The target is an SgcJ/EcaC family oxidoreductase from Pinibacter, or possibly one domain of it. Its binding site combines helices, strands and loops, and the binder is a 68-residue miniprotein. Nothing here is measured: all structures and effects are predicted.

Target sequence: MNEELKMRKLYEQLIAFWNMRSGDKISSLFADDGSIVGFDGTQENGRENINARLNEIFKNYKSNPFVYLIREVRFLSDSTALLRAVAGIMPEYGAEMNPDLNTIQSIVTVKKGDEWKIALLQITPASWLGRPEEVKALTKELEDAFKSAHGL

Starting binder: GREELLEELKEYAKEAVKERGSKYLYSALAYYLGKNGYAPVDKEKKYYDLTDEHYDILAEAYEDAMSQ

Here is the predicted structure of the unmutated complex.
Amino acid sequence: MNEELKMRKLYEQLIAFWNMRSGDKISSLFADDGSIVGFDGTQENGRENINARLNEIFKNYKSNPFVYLIREVRFLSDSTALLRAVAGIMPEYGAEMNPDLNTIQSIVTVKKGDEWKIALLQITPASWLGRPEEVKALTKELEDAFKSAHGL
Amino acid sequence: GREELLEELKEYAKEAVKERGSKYLYSALAYYLGKNGYAPVDKEKKYYDLTDEHYDILAEAYEDAMSQ
Repeated sequence: MNEELKMRKLYEQLIAFWNMRSGDKISSLFADDGSIVGFDGTQENGRENINARLNEIFKNYKSNPFVYLIREVRFLSDSTALLRAVAGIMPEYGAEMNPDLNTIQSIVTVKKGDEWKIALLQITPASWLGRPEEVKALTKELEDAFKSAHGL
Repeated sequence: GREELLEELKEYAKEAVKERGSKYLYSALAYYLGKNGYAPVDKEKKYYDLTDEHYDILAEAYEDAMSQ
């Protein structure tokens, strides 16, 4: 499996584990000293803190699974990579996606032995303050990607 | 019951992976639950109201398909 494919699979695992609401599985993808900055701006530093925080959130919060598009995979060195993605929440059948929940995600990874681990996951609301046409365009793109991938 | 739904999801997941690969597989399984009436709808949020059992069954079916 080439290194770009490994990055794409790592992201897909992250999303799947998040959809499963498992802090244990999510945090295992992070470096020991990795960090997350969540949708609300809260920062958690260290794999154990990430695990505890995510399990606390999942205890109190439910949502539909994510729909996503990977925008870029860029290798900054032999041992450091950047992945950029956008994501939204899958709507219930027949409904429209809620654009207020769309995110822009940046992920820095580091290579530990044979494995890539997340050093930083930054999640930012995709609000484009003052530019609603950008929000609408992203929402449509995510909806189309989901429909196309599932034969809808 | 639970066992019948789990087996239905596993079979759907295997066919989905064969036809389209594993991209969005978890979302497709969740969408399948909602589309076929196995999960209620939160009409105010316009989300499926997935229960803990739904999350367990989805994870089991997903991991089964990915272990192939």

On the target, the site runs from a helical patch around Met20, across Lys62 to Tyr68 and the Met90 to Tyr93 loop, to the C-terminal region around His150. Substitutions are always in the binder, and the partners they touch belong to the target. Each design is compared with the reference, the best design so far.

Binder Tyr55, in helix 3, touches target Arg21 and Lys62 and hydrogen-bonds to the Ser63 backbone. How does Y55D alter the predicted interaction?

Result: It is diminished, and the binder cannot be placed reliably. Despite the positive charges nearby, aspartate is probably too short to replace the ring's contacts.

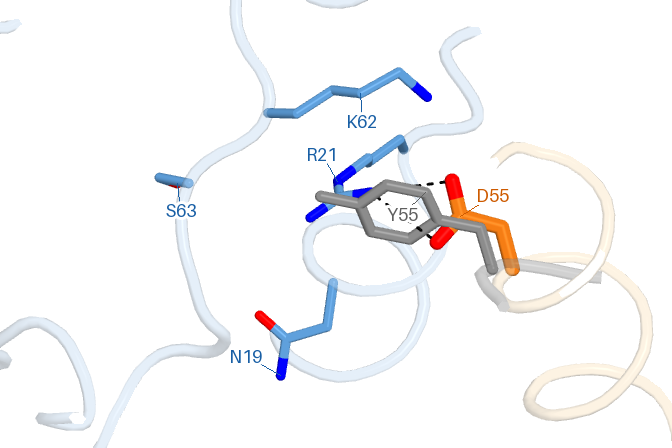
Y55D near target Arg21, Lys62 and Ser63, with the old side chain gray, the new one orange and target residues blue. Each close-up shows one of several predicted models, with close polar atoms joined by dashes; the text goes by what most predictions agree on, which may be fewer bonds.

Binder Ser27, in helix 2, hydrogen-bonds to the target's Phe66 backbone. Loop residue Tyr48 touches Met90 and Glu92 and hydrogen-bonds with Asn64 and Tyr93. Does S27R + Y48A make the modelled binder stickier?

Result: No, less sticky, with no dependable binding geometry. Crowding by arginine or loss of the ring could each be responsible.

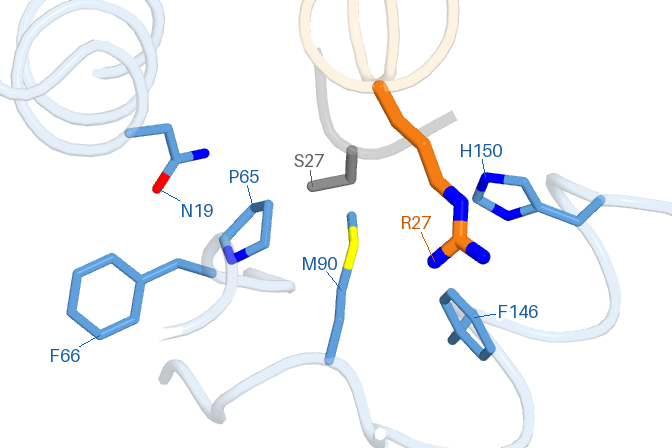
S27R near target Pro65, Phe66, Met90 and Phe146.

Y48R alone replaces the same tyrosine beside target Met90 and Glu92. Is this design expected to bind less or more avidly than the reference?

Result: Less avidly, and its placement is uncertain. Arginine could pair with Glu92, but apparently cannot stand in for the flat ring and its hydroxyl.

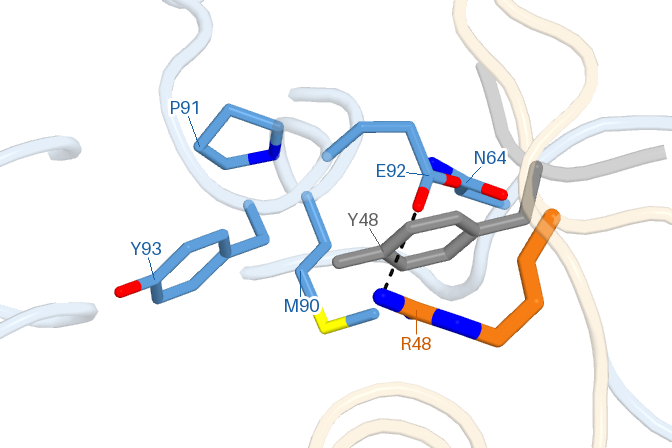
Y48R near target Met90, Glu92 and Tyr93.

Binder Ala28, in helix 2, touches target His150 and bonds to it through its own backbone. Would A28Q be a predicted step backward?

Result: No, more like standing still, so the reference stays. Gln28 still touches His150 but hydrogen-bonds to the Ala149 backbone instead, plausibly an even trade.

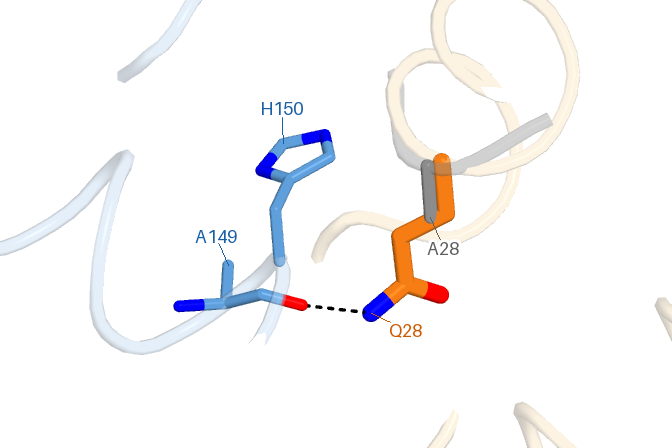
A28Q beside target Ala149 and His150.

Binder Tyr31, also in helix 2, rests against target Met90, Tyr93, Phe146 and Leu152. Is predicted binding lost with Y31H?

Result: No, it is roughly preserved, and the reference stays. His31 gives up only Leu152, suggesting that a smaller ring covers this hydrophobic patch adequately.

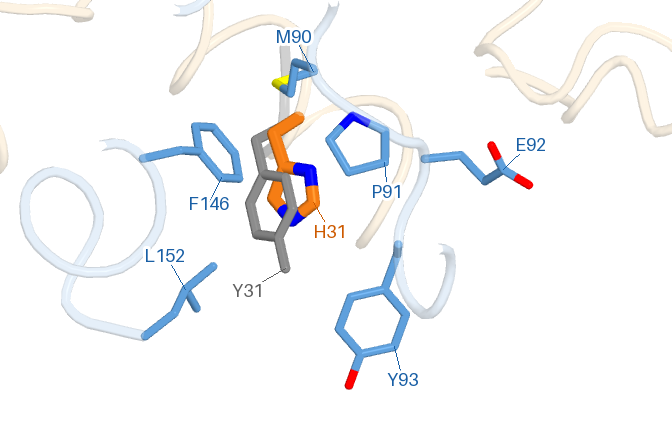
Y31H near target Met90, Tyr93, Phe146 and Leu152.

Binder loop residue Tyr47 touches target Asn64 and Ile89. State how Y47E alters the modelled interaction.

Result: It is greatly enhanced, and this design becomes the reference. Glu47 keeps both contacts and adds a hydrogen bond to the Asn64 backbone, while binder Lys45 gains one to the Lys62 backbone. The carboxylate probably accepts a backbone NH, fastening the two loops together.

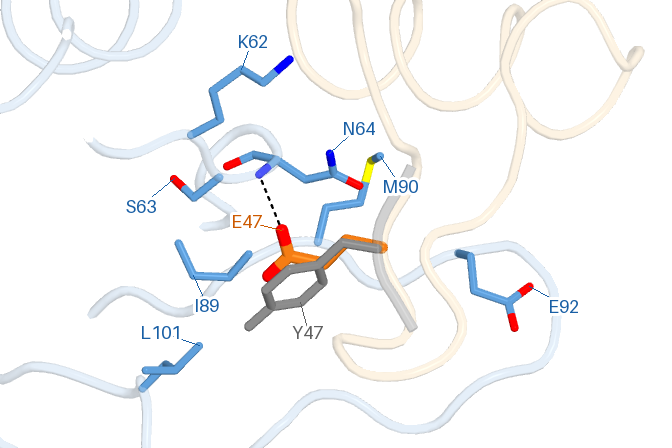
Y47E near target Lys62, Asn64 and Ile89.

Binder loop residue Tyr24 lies across target Val67, Tyr68, Ala145, Phe146, Ala149 and His150, and its side chain hydrogen-bonds to the Tyr68 backbone. Is Y24A predicted to make the binder stickier?

Result: No, less sticky. Ala24 has only a bond from its own backbone to Tyr68. A methyl group presumably offers too little, as it neither hydrogen-bonds nor reaches Val67.

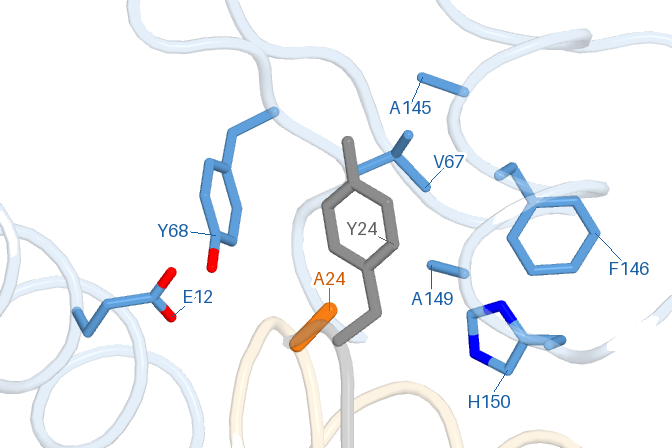
Y24A near target Val67, Tyr68, Ala149 and His150.

Y31F removes the hydroxyl from the binder ring facing target Met90, Tyr93, Phe146 and Leu152. Should we expect less or more avid binding?

Result: About equally avid, so the reference stays. Phe31 keeps the same partners, suggesting that the hydroxyl contributes little.

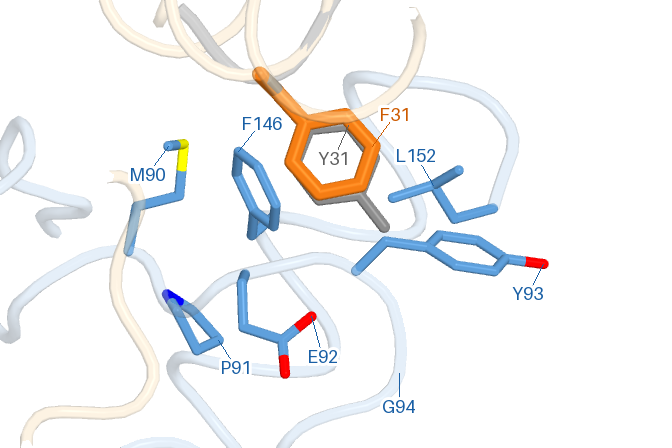
Y31F near target Met90, Tyr93, Phe146 and Leu152.

Binder loop residue Lys46 touches target Ala95 and shares a backbone-to-backbone hydrogen bond with Glu92. Would K46E be a step backward in the prediction?

Result: Yes, binding worsens. Both contacts survive, so the likely cause is the new negative charge near target Glu92 and Glu96.

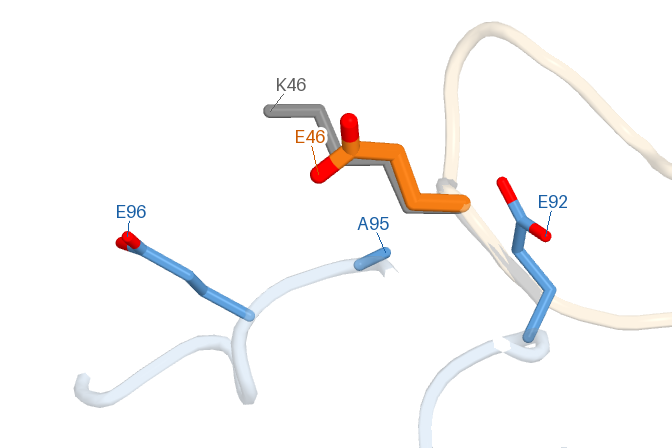
K46E near target Glu92, Ala95 and Glu96.

Binder Glu47 touches target Asn64 and Ile89 and bonds to the Asn64 backbone. Is modelled binding lost with E47F?

Result: Yes, it declines sharply. Phe47 only touches Asn64, and binder Lys45 and Lys46 lose their bonds to target Lys62 and Glu92. Without a hydrogen-bonding side chain here, the loop seems to loosen.

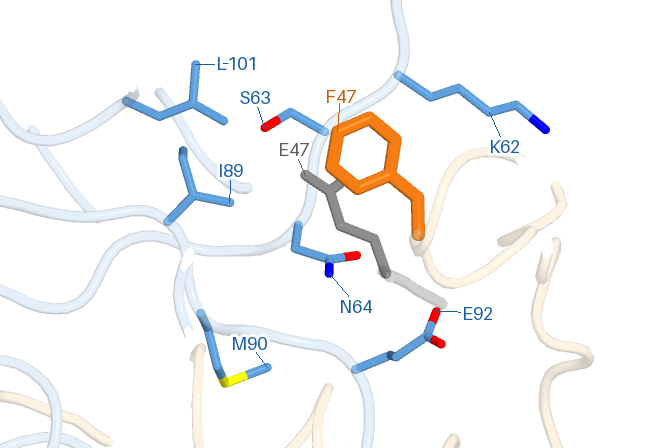
E47F near target Lys62, Asn64, Ile89 and Glu92.

Binder Tyr62, in helix 3, rests against target Ala16 and Met20. How does Y62I alter the predicted interaction?

Result: It is greatly diminished, and no trustworthy complex emerges. Isoleucine is hydrophobic, but its short, branched shape may not cover Met20 as a ring does.

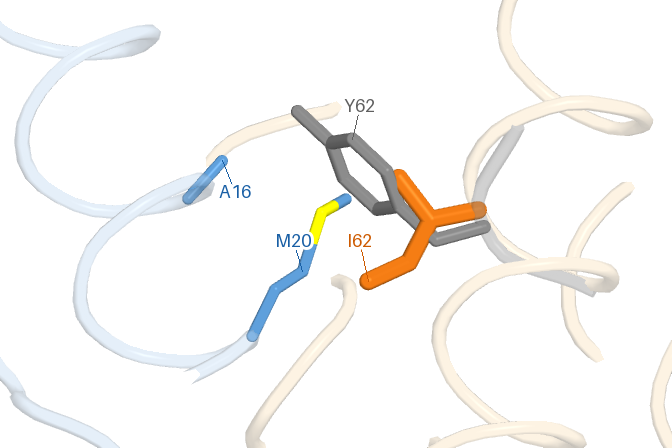
Y62I near target Ala16 and Met20, with the variant overlaid on the earlier design's pose.

Binder loop residue Leu50 bonds to target Lys62 through its own backbone. Does L50F make the modelled binder stickier?

Result: Yes, stickier, and this design becomes the reference. Phe50 makes the same bond, so the contacts do not explain the gain. A larger nonpolar side chain might steady the loop.

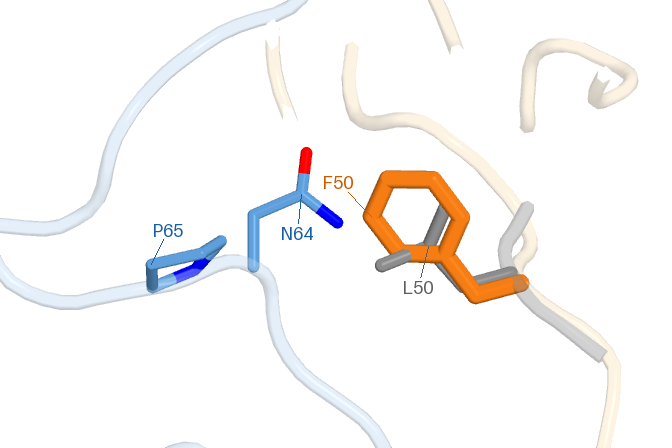
L50F near target Asn64 and Pro65.

F50H changes the ring at this binder position, whose backbone bonds to target Lys62. Is the design predicted to bind less or more avidly?

Result: Far less avidly. The bond persists, again leaving the contacts uninformative. Since leucine and phenylalanine both fare better, histidine may be too polar.

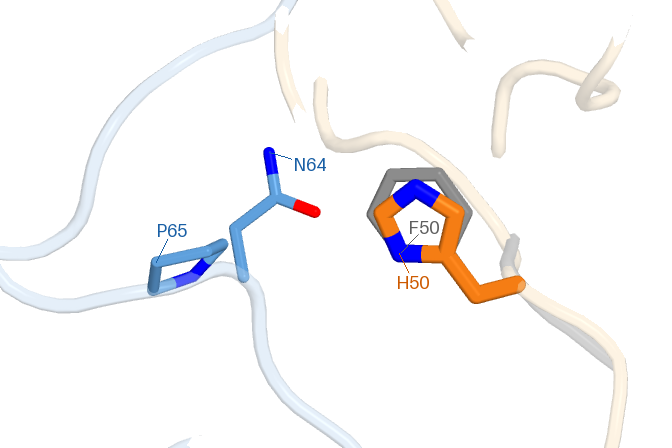
F50H near target Asn64 and Pro65.

Binder Glu47 grips target Asn64 and touches Ile89, while Tyr48 meets Asn64, Met90, Glu92 and Tyr93. Would E47Y + Y48S be a predicted step backward?

Result: Yes, a large one. Tyr47 spreads toward target Met90 through Tyr93, Ser48 has only a backbone bond to Glu92, and both hydrogen bonds to Asn64 vanish. Binder helix 2 also loses target Pro65. The loop appears to shift, though neither substitution can be blamed alone.

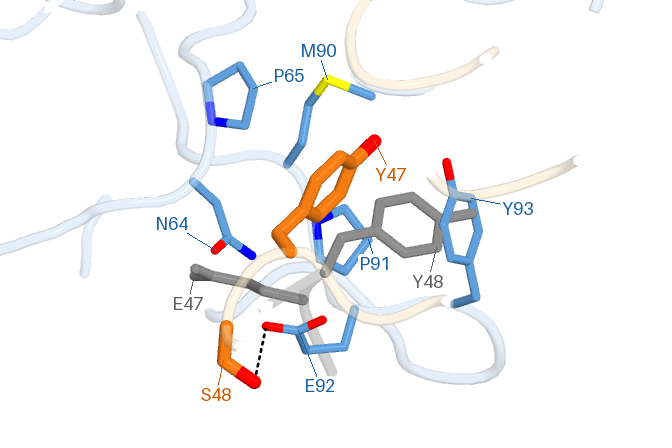
E47Y + Y48S near target Asn64, Met90, Glu92 and Tyr93, with the old binder overlaid on the new pose.

In the current reference, binder Tyr24 touches target Val67, Tyr68 and Ala149 and bonds to the Tyr68 backbone. Is predicted binding lost with Y24N?

Result: No, it is gained, and this design becomes the reference. Asn24 keeps all but the Ala149 contact, while binder Ala28 and Ala30 now reach target Ala149 and Met90. A compact amide may satisfy the strand's backbone while letting helix 2 settle.

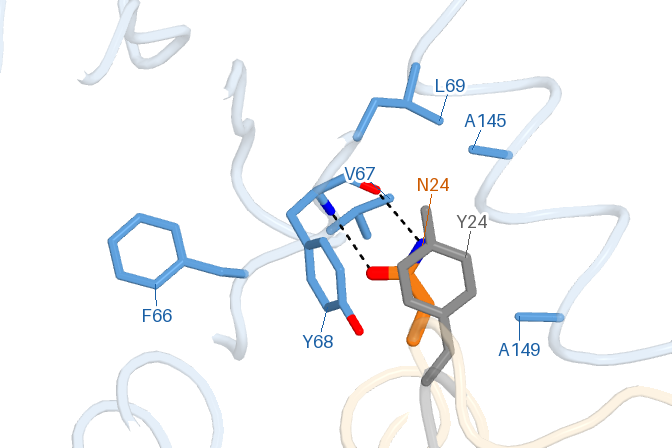
Y24N near target Val67, Tyr68 and Ala149.

Binder Asn24 touches target Val67 and bonds to Tyr68, while Tyr48 engages Asn64, Met90, Glu92 and Tyr93. State how N24H + Y48M alters the modelled interaction.

Result: It is greatly diminished. His24 keeps its partners and adds Ala149, but Met48 loses Glu92 and Tyr93. That points tentatively to position 48, although neither substitution is tested alone.

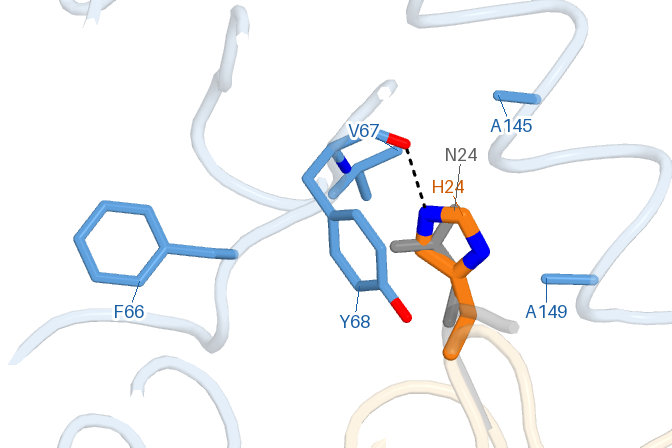
N24H near target Val67, Tyr68 and Ala149.

N24R lengthens the binder side chain that meets target Val67 and the Tyr68 backbone. Is the design expected to be stickier?

Result: No, less sticky. Arg24 still bonds to Tyr68, and its backbone bonds to Glu12, but it loses Val67. Binder Ala28 also leaves target Ala149 and His150. Arginine is probably too long to sit snugly.

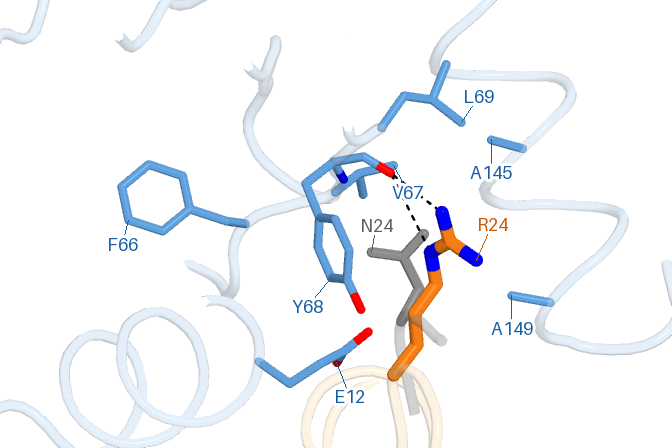
N24R near target Glu12, Val67 and Tyr68.

Binder Tyr31 now touches target Met90, Tyr93, Phe146, His150 and Leu152, and binder Tyr62 touches Ala16 and Met20. Is Y31V + Y62F predicted to bind less or more avidly?

Result: More avidly, and it becomes the reference. Val31 gives up only Leu152, and Phe62 keeps both partners. Nonpolar side chains plausibly suit both patches, but the contacts do not explain the gain, and neither substitution can be credited alone.

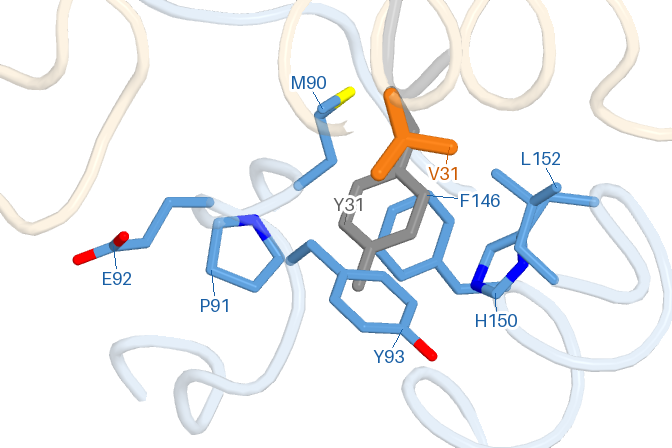
Y31V near target Met90, Tyr93, Phe146 and His150.

The best design overall carries Y24N + Y31V + Y47E + L50F + Y62F. Its interface is confidently modelled, and it is predicted to bind far better than the starting binder.

Final binder: GREELLEELKEYAKEAVKERGSKNLYSALAVYLGKNGYAPVDKEKKEYDFTDEHYDILAEAFEDAMSQ

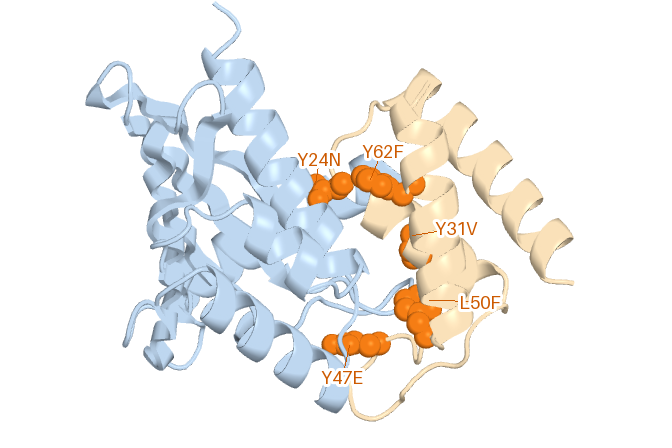
The final complex, with the target pale blue, the binder pale orange and side chains that differ from the start as orange spheres.

Against this target, the predictions favor side chains that hydrogen-bond to its exposed backbone: in the binder, glutamate at 47 for target Asn64, a compact asparagine at 24 for Tyr68, and tyrosine at 48 for Tyr93, with its ring against Met90. They also favor keeping binder Tyr55 beside target Arg21, an aromatic ring at 62 over Ala16 and Met20, and phenylalanine at 50. Binder position 31 faces a hydrophobic patch but accepts several side chains, and position 28 tolerates glutamine.

The binder changes to avoid, on these predictions, are aromatic rings at 47, alanine or arginine at 24, a negative charge at 46, histidine at 50, aspartate at 55 and isoleucine at 62. Every design that replaces Tyr48 is also predicted to bind worse, though only arginine is tested alone.